Researcher: The most distinctive residue of our target, acyl carrier protein, is the conserved serine that normally carries its phosphopantetheine arm.

The target sequence is: MARTEAEIIAGLAEIVEEVTGIEPSEVTPEKSFVDDLDIDSLSMVEIAVQTEDRYGVEIPDEDLAKLRTVQDAVDYIQKIDQS

The starting binder, a 94-residue helical miniprotein, is: SRHRRLLGYLPFLAGIQESLFESYIAALERGSSDAEPLARFLEREFDDLAALLDELERAFRDDPDAQRRIRETREGSEARRREFEAYRRAEAAQ

Backbone model:
């Protein structure tokens, strides 16, 4: 069963909180991980690893570099989730 | 495994360091107040990557291909750090 956008955002927000302590309410679709949420590079990698585990996917490093905003990550997960 | 995935992300981490270093240089050239926060961020990034590389070296002790990837990443980061430190010394001399 495909996950909704809201479900994916909530899951990403939980992962971001676990890794960084950022409140889930701050993790909204338009936010940039680096520019708006101030997430450092190691935290981004840990978030990516936990995201891979949660959604059963692999995110190549070149794809991770392209995921600037929360919406970018949601779109990426939905694309894989529908495949 | 978590260590295998972290190993796979070494190019991303190296790319971030390179991008931050380029931004620091650009800020210095502009005389921007952004140079100092970028320098402090770079210092943390260098230390954090070095610590991760130490962890991965231990985790992949018996994997020659992984050791090569770790060594290449470390060499690139150390070269970048040496250049960064040279800029910092030049700033302090003024």
């Amino acid at each position: 069963m495909a996950r909704t956008e809201a479900e994916i955002i909530a899951g990403l927000a939980e992962i971001v909180e676990e890794v960084t302590g950022i409140e889930p309410s701050e993790v909204t679709p338009e936010k940039s991980f680096v520019d708006d949420l101030d997430i450092d590079s190691l935290s981004m990698v840990e978030i990516a690893v936990q995201t891979e585990d949660r959604y059963g996917v692999e995110i190549p490093d070149e794809d991770l570099a392209k995921l600037r905003t929360v919406q970018d990550a949601v779109d990426y997960i939905q694309k894989i989730d529908q495949s | 495994s978590r260590h295998r995935r972290l190993l796979g992300y070494l190019p991303f981490l190296a790319g971030i360091q390179e991008s931050l270093f380029e931004s620091y240089i650009a800020a210095l050239e502009r005389g921007s107040s952004d140079a100092e926060p970028l320098a402090r961020f770079l210092e943390r990034e260098f230390d954090d990557l070095a610590a991760l590389l130490d962890e991965l070296e231990r985790a992949f002790r018996d994997d020659p291909d992984a050791q090569r990837r770790i060594r290449e990443t470390r060499e690139g980061s150390e070269a970048r750090r040496r250049e960064f430190e040279a800029y910092r010394r030049a700033e302090a001399a003024q």

Modeller: That serine is target S41. Beside it runs a hydrophobic stretch, including L42, V45 and V49, bordered by acidic residues. Every structure and binding outcome we discuss is a computational prediction, not a measurement.

Researcher: The first round is I16A, in the binder's first helix, where isoleucine rests against target S41. Would this substitution improve predicted binding?

Modeller: Yes, an improvement, and it becomes the working design. Alanine only grazes S41, and binder F12 now reaches that serine too. The smaller side chain may let the helix settle more comfortably.

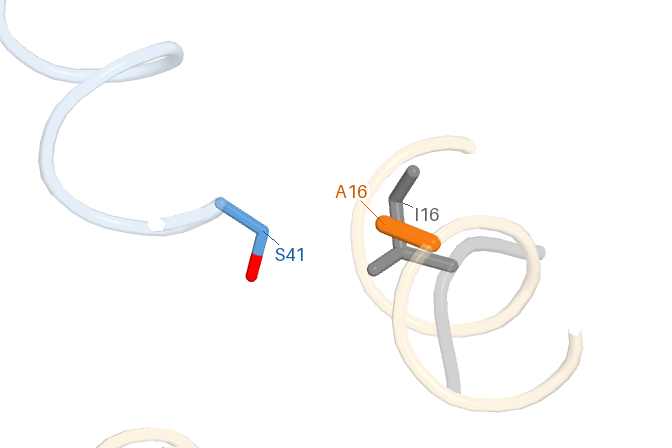
I16A beside target S41, with the old side chain gray, the new one orange and target residues blue. Throughout, dashed lines are the polar contacts of just the one model drawn; the text follows the consensus of the predictions, so the two can differ.

Researcher: Next come A16V, E43D and D48G. Binder A16 grazes target S41, while on the binder's second helix E43 has no lasting contact and D48 lies near target D40. Is the prediction stronger, weaker or unchanged binding?

Modeller: About unchanged, so the working design stays. Valine meets S41, and binder L13 and L52 gain contact with target L42, which G48 skims. Removing a repulsion from D40 might offset a cost elsewhere, but the effects cannot be separated.

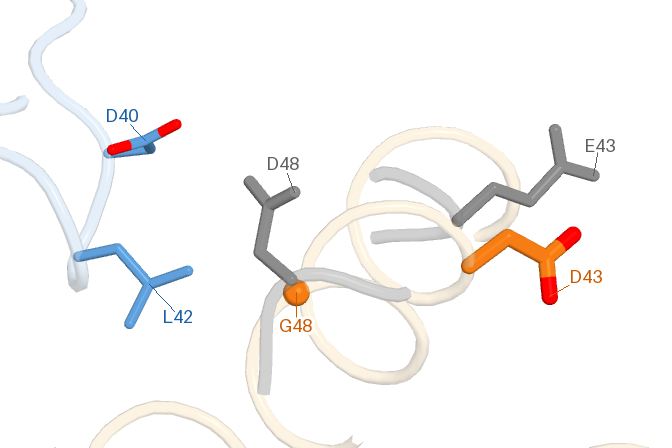
D48G and E43D, shown with target D40 and L42.

Researcher: Binder L13 touches target S41 and V45, binder F41 lies against target D40, and binder E45 hydrogen-bonds to the serine, including its backbone. What do L13F, F41Y and E45H do to predicted affinity?

Modeller: They reduce it greatly. F13 adds target L42 and Y41 keeps D40, but H45 loses the backbone bond, and binder Y9 loses target A48 and V49. The bulkier residue at 13 may lever the first helix away.

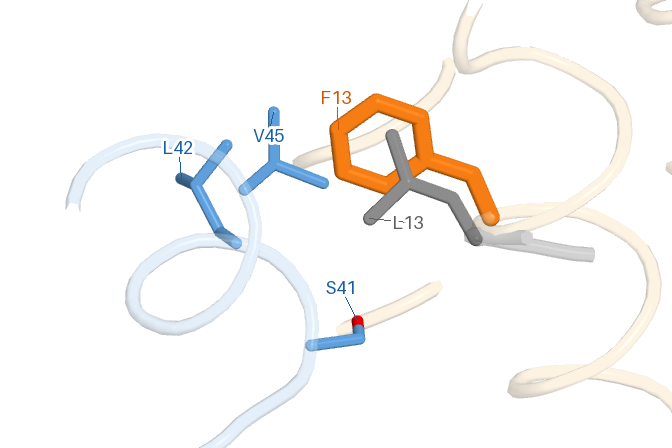
L13F with target S41, L42 and V45.

Researcher: Binder Y9 nestles among target V45, A48, V49, D61 and L64, hydrogen-bonding to E52 and the I59 backbone. If we make Y9W, do we lose predicted affinity?

Modeller: Yes, it falls sharply. Tryptophan keeps those packing partners but makes neither hydrogen bond. This suggests that the tyrosine hydroxyl, able both to donate and to accept, provides an anchor that a larger ring cannot replace.

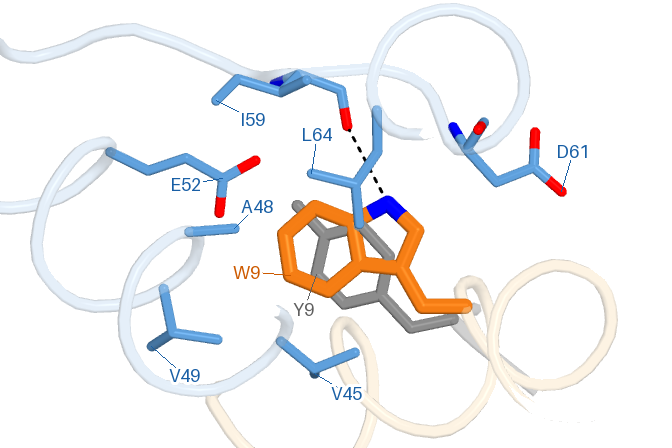
Y9W among target V45, A48, V49, E52, I59, D61 and L64.

Researcher: Binder R5 forms a salt bridge with target E52, and binder A16 brushes target S41. Are R5K and A16R together predicted to be deleterious?

Modeller: Yes, modelled binding weakens. Lysine keeps the bridge and touches target V49, while R16 presses on S41 and binder F12 loses that contact. Bulk at 16 may undo the earlier gain, though lysine could share the blame.

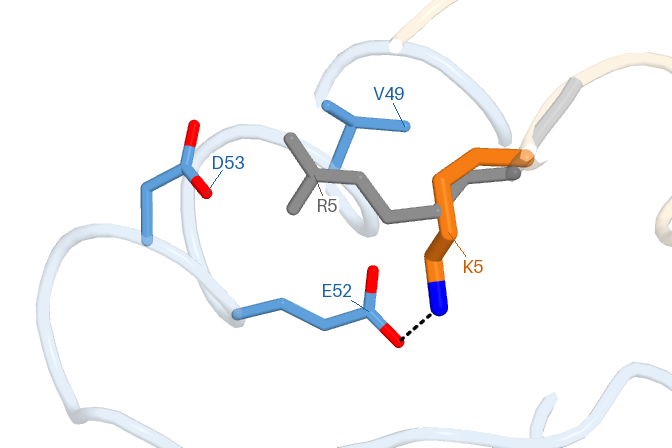
R5K near target V49, E52 and D53.

Researcher: Binder L6 makes only glancing contact with target V45 and V49. Is L6A expected to increase affinity?

Modeller: No, a large decrease is expected. Alanine has no stable contact with the target. Leucine may shield the two valines from water, but its light contacts hardly explain so large a loss.

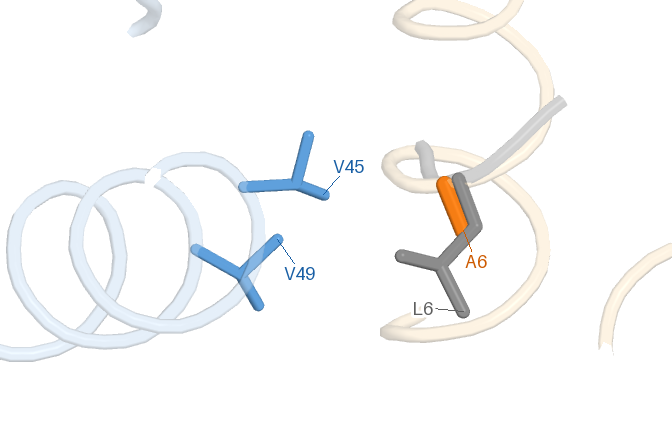
L6A opposite target V45 and V49.

Researcher: Binder F12 covers target S41, M44, V45, L64 and A65. Binder L13 shares S41 and V45, and P64, in the binder's third helix, has no steady partner. Would swapping in F12M, L13F and P64E improve the working design?

Modeller: No, it is a major predicted setback. The binder cannot be placed reliably, so there are no new contacts to interpret. Losing the ring at 12 while enlarging its neighbour may spoil the fit.

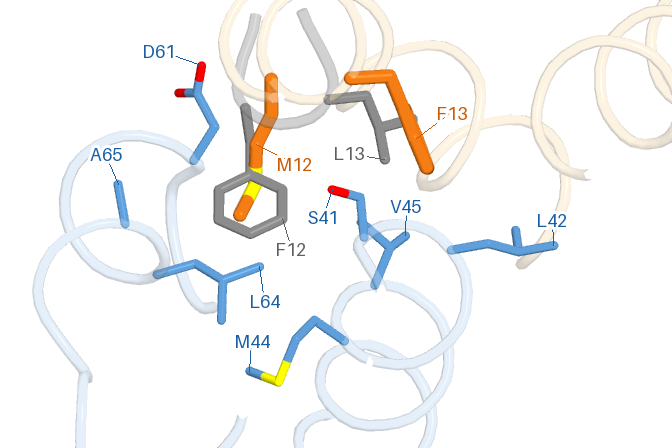
F12M and L13F with target S41, L42, M44, V45, L64 and A65.

Researcher: Take F12W alone, replacing the phenylalanine on that same patch. Does it sort as a stronger binder, a weaker one or no change?

Modeller: A weaker binder, by prediction. Tryptophan touches the same target residues, so the contacts don't explain the drop. Its larger ring may simply fit less well.

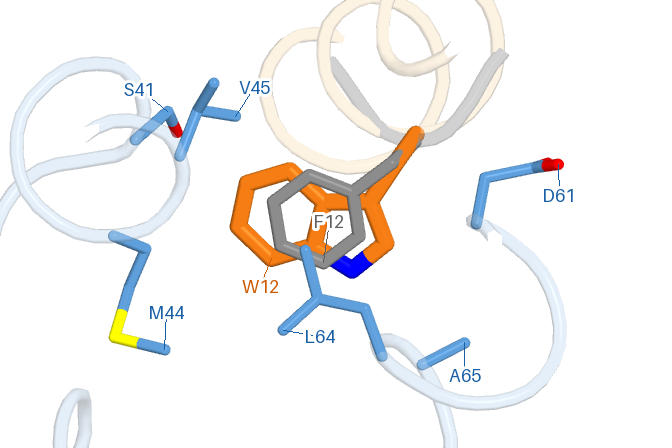
F12W against target S41, M44, V45, L64 and A65.

Researcher: Now L13F with E45Q. The leucine sits on target S41 and V45, and the glutamate bonds to S41 close to acidic target D40. What happens to predicted affinity?

Modeller: It drops steeply. Glutamine removes the repulsion and still bonds to S41, but no longer to its backbone. F13 adds target L42, while binder Y9 again loses target A48. Either crowding or the missing bond could be responsible.

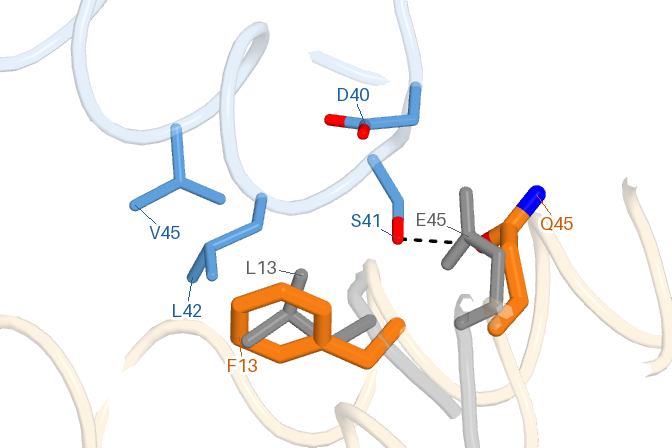
L13F and E45Q with target D40, S41, L42 and V45.

Researcher: If we replace those same two neighbours of target S41 using L13F and E45Y, do we lose affinity?

Modeller: Yes, predicted affinity falls heavily, and no dependable binding arrangement emerges. Two aromatic rings may overcrowd the serine. L13F keeps appearing in poor variants, but never alone, so its own cost is uncertain.

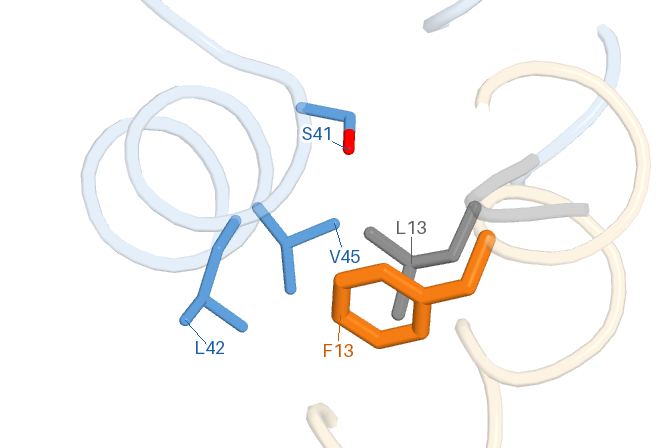
L13F beside target S41, L42 and V45.

Researcher: Binder Y9 bonds to target E52 and I59, and binder D48 sits near target D40. Is Y9H with D48E deleterious?

Modeller: Yes, severely so in the prediction. Histidine touches target V45 and bonds to target D61, giving up both original hydrogen bonds and most of the packing. It is probably too short for the pocket. Binder E48 still faces a like charge.

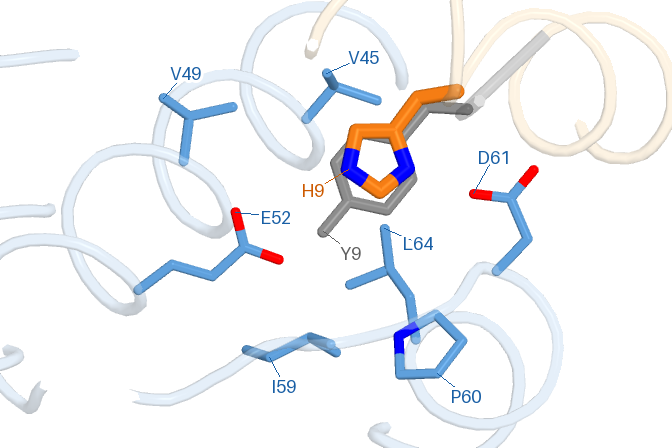
Y9H among target V45, V49, E52, I59, D61 and L64.

Researcher: Binder P11 touches target D61, binder F12 covers the patch around target M44, and binder F41 meets target D40. Are P11I, F12E and F41S expected to increase affinity?

Modeller: No, a large decrease is expected, with no trustworthy placement of the binder. Burying a carboxylate on a hydrophobic patch of an acidic target is a plausible cause, although the other substitutions may contribute.

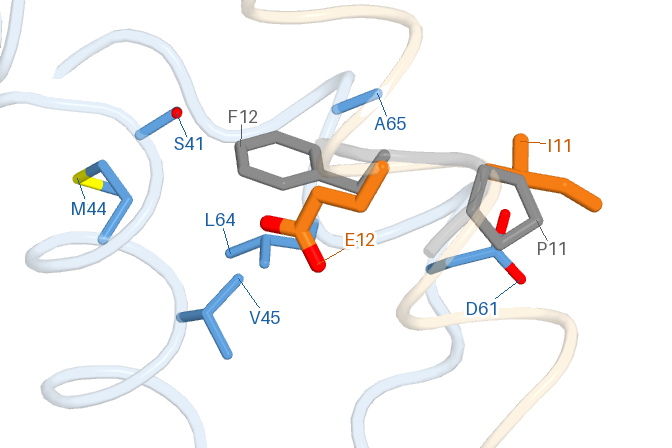
F12E and P11I, laid onto the working design's pose, with target S41, M44, V45, D61, L64 and A65.

Researcher: Binder L6 skims target V45 and V49, and binder L13 rests on target S41 and V45. Would the L6Y and L13M variant improve on the working design?

Modeller: Yes, predicted binding improves, and both substitutions carry forward. Y6 lies against both valines and hydrogen-bonds to target E46. M13 keeps leucine's partners and adds target L42, perhaps flexing where phenylalanine cannot. Fuller coverage of the hydrophobic stretch probably helps, but neither substitution earns sole credit.

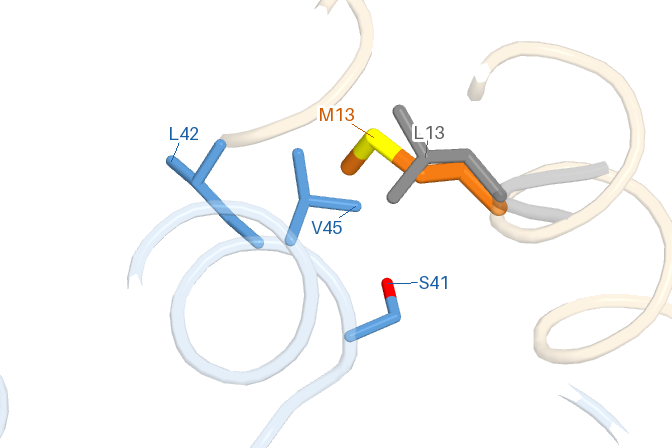
L13M with target S41, L42 and V45.

Researcher: Next are F12Y, M13E and F41Y. Binder F12 and M13 cover target S41 and its hydrophobic neighbours, and binder F41 touches target D40. Stronger, weaker or no change?

Modeller: Much weaker predicted binding. Y12 shifts to target D61, E62 and A65, and Y41 merely brushes target V34 and I39. E13 bonds to S41 but abandons target L42 and V45, which probably make poor company for a charge.

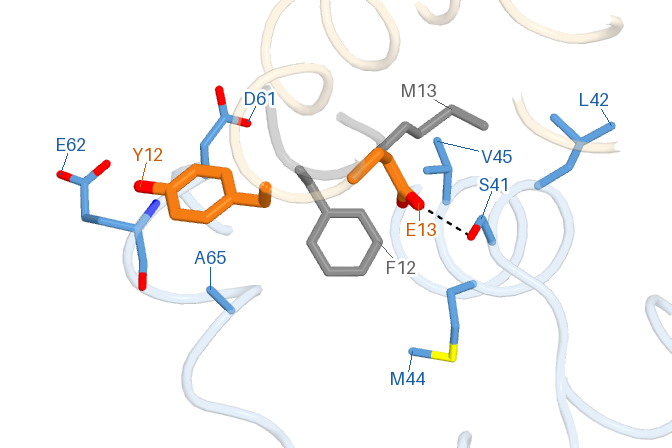
F12Y and M13E with target S41, L42, V45, D61, E62 and A65.

Researcher: Binder R5 and Y9 both engage target E52, and binder F12 lies over target M44 and L64. What do R5H, Y9N and F12Y do to affinity?

Modeller: They greatly reduce the computed affinity. H5 bonds to E52, and Y12 keeps phenylalanine's partners this time. N9 touches only target V45 and D61, without tyrosine's hydrogen bonds, making it the likeliest culprit.

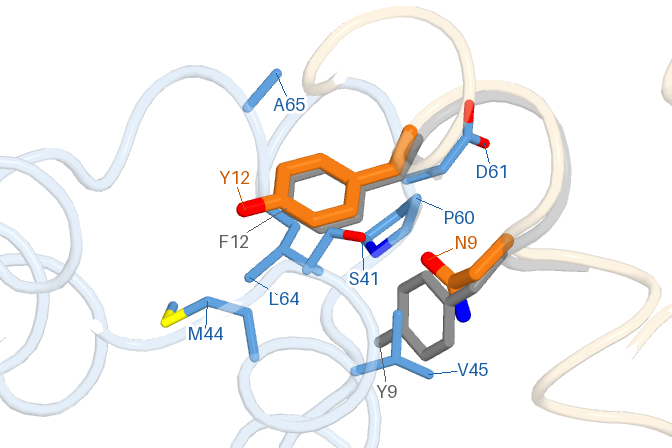
F12Y and Y9N with target S41, M44, V45, D61, L64 and A65.

Researcher: Binder D48 touches target L42 near target D40. Binder A51, in the second helix, and R61, in a loop, have no lasting contacts. If we make D48G, A51G and R61A, do we lose affinity?

Modeller: No, we gain predicted affinity, and all three join the working design. G48 just grazes L42, while G51 and A61 stay off the target. Binder R5 gains a salt bridge to target E58, and binder F41 reaches target V34. Relieving repulsion from D40 may help, but the earlier combination containing D48G was neutral, so the cause remains open.

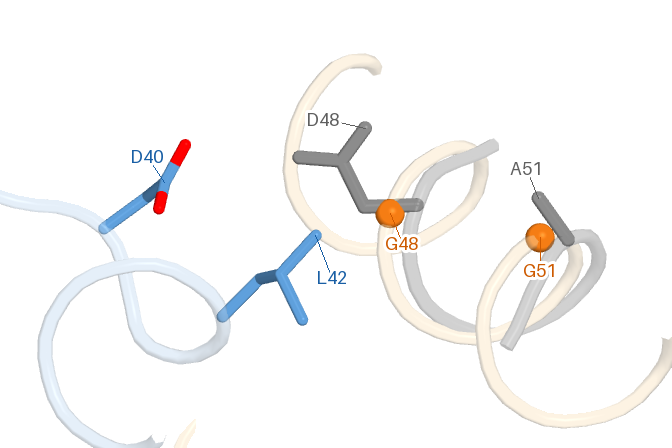
D48G and A51G, shown with target D40 and L42.

Researcher: Binder R5 now pairs with target E52 and E58 and bonds to the I59 backbone. Is R5L deleterious?

Modeller: Yes, it is predicted to weaken binding. Leucine touches only target V49. This acidic edge appears to favor a long, positively charged side chain.

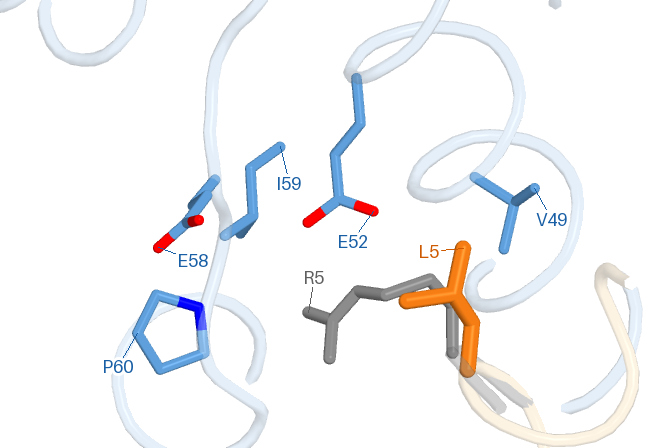
R5L near target V49, E52, E58 and I59.

Researcher: Binder Y9 fills its pocket, bonding to target E52 and I59, and binder M13 lies across target S41, L42 and V45. Are Y9V and M13Q expected to increase affinity?

Modeller: No, a large decrease is expected, and the binder's position is unresolved. Valine is probably too short for the pocket and has no hydroxyl to bond with, while glutamine may be too polar for the hydrophobic stretch.

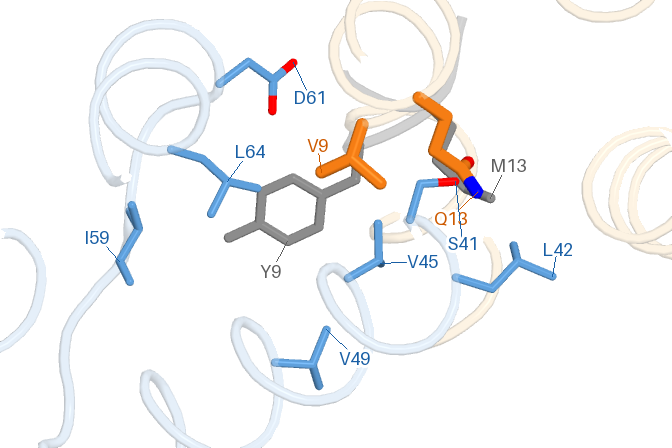
Y9V and M13Q with target S41, L42, V45, V49, I59, D61 and L64.

Researcher: Binder Y6 lies on target V45, E46 and V49, and binder Y9 shares both valines as it reaches toward target E52 and I59. Would swapping in Y6R and Y9I improve binding?

Modeller: No, the prediction is a large setback, with no credible bound arrangement. Both rings over the valines are gone, and isoleucine's side chain cannot hydrogen-bond, which probably removes the central anchor.

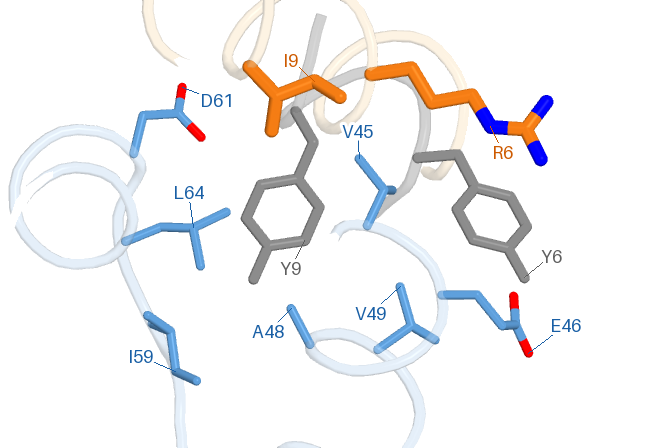
Y9I and Y6R with target V45, E46, A48, V49, I59, D61 and L64.

Researcher: Which design comes out best?

Modeller: The best design carries L6Y, L13M, I16A, D48G, A51G and R61A. It is predicted to bind far better than the start, with a confidently modelled interface.

Its sequence is: SRHRRYLGYLPFMAGAQESLFESYIAALERGSSDAEPLARFLEREFDGLAGLLDELERAFADDPDAQRRIRETREGSEARRREFEAYRRAEAAQ

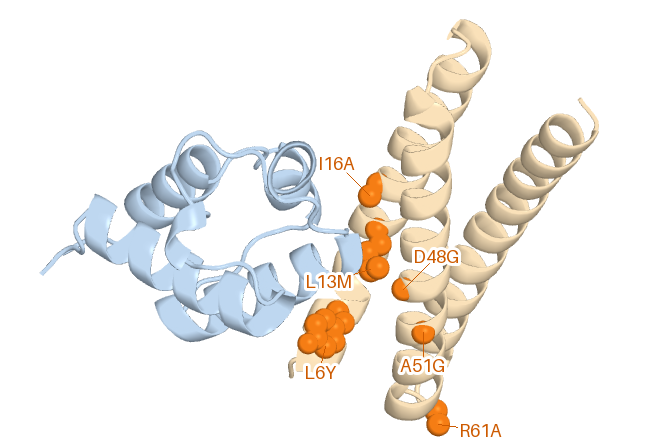
The final complex, with the target pale blue, the binder pale orange and side chains that differ from the start as orange spheres.

Researcher: What does this target want from a binder?

Modeller: The predictions favor a helix covering target V45 and its neighbours. On the binder, that means tyrosine at 9 to bond with target E52 and I59, phenylalanine at 12, a substantial side chain such as tyrosine at 6, methionine or leucine at 13, and something small at 16. Around the edge, binder R2, R5 and R44 pair with target acids, binder E45 bonds to target S41, and binder F41 and L52 add packing. The predictions argue against replacing the tyrosine at 9, enlarging the ring at 12, trimming 6 to alanine or removing the charge at 5. Combinations with phenylalanine at 13, or an acid at 12 or 13, are also best avoided.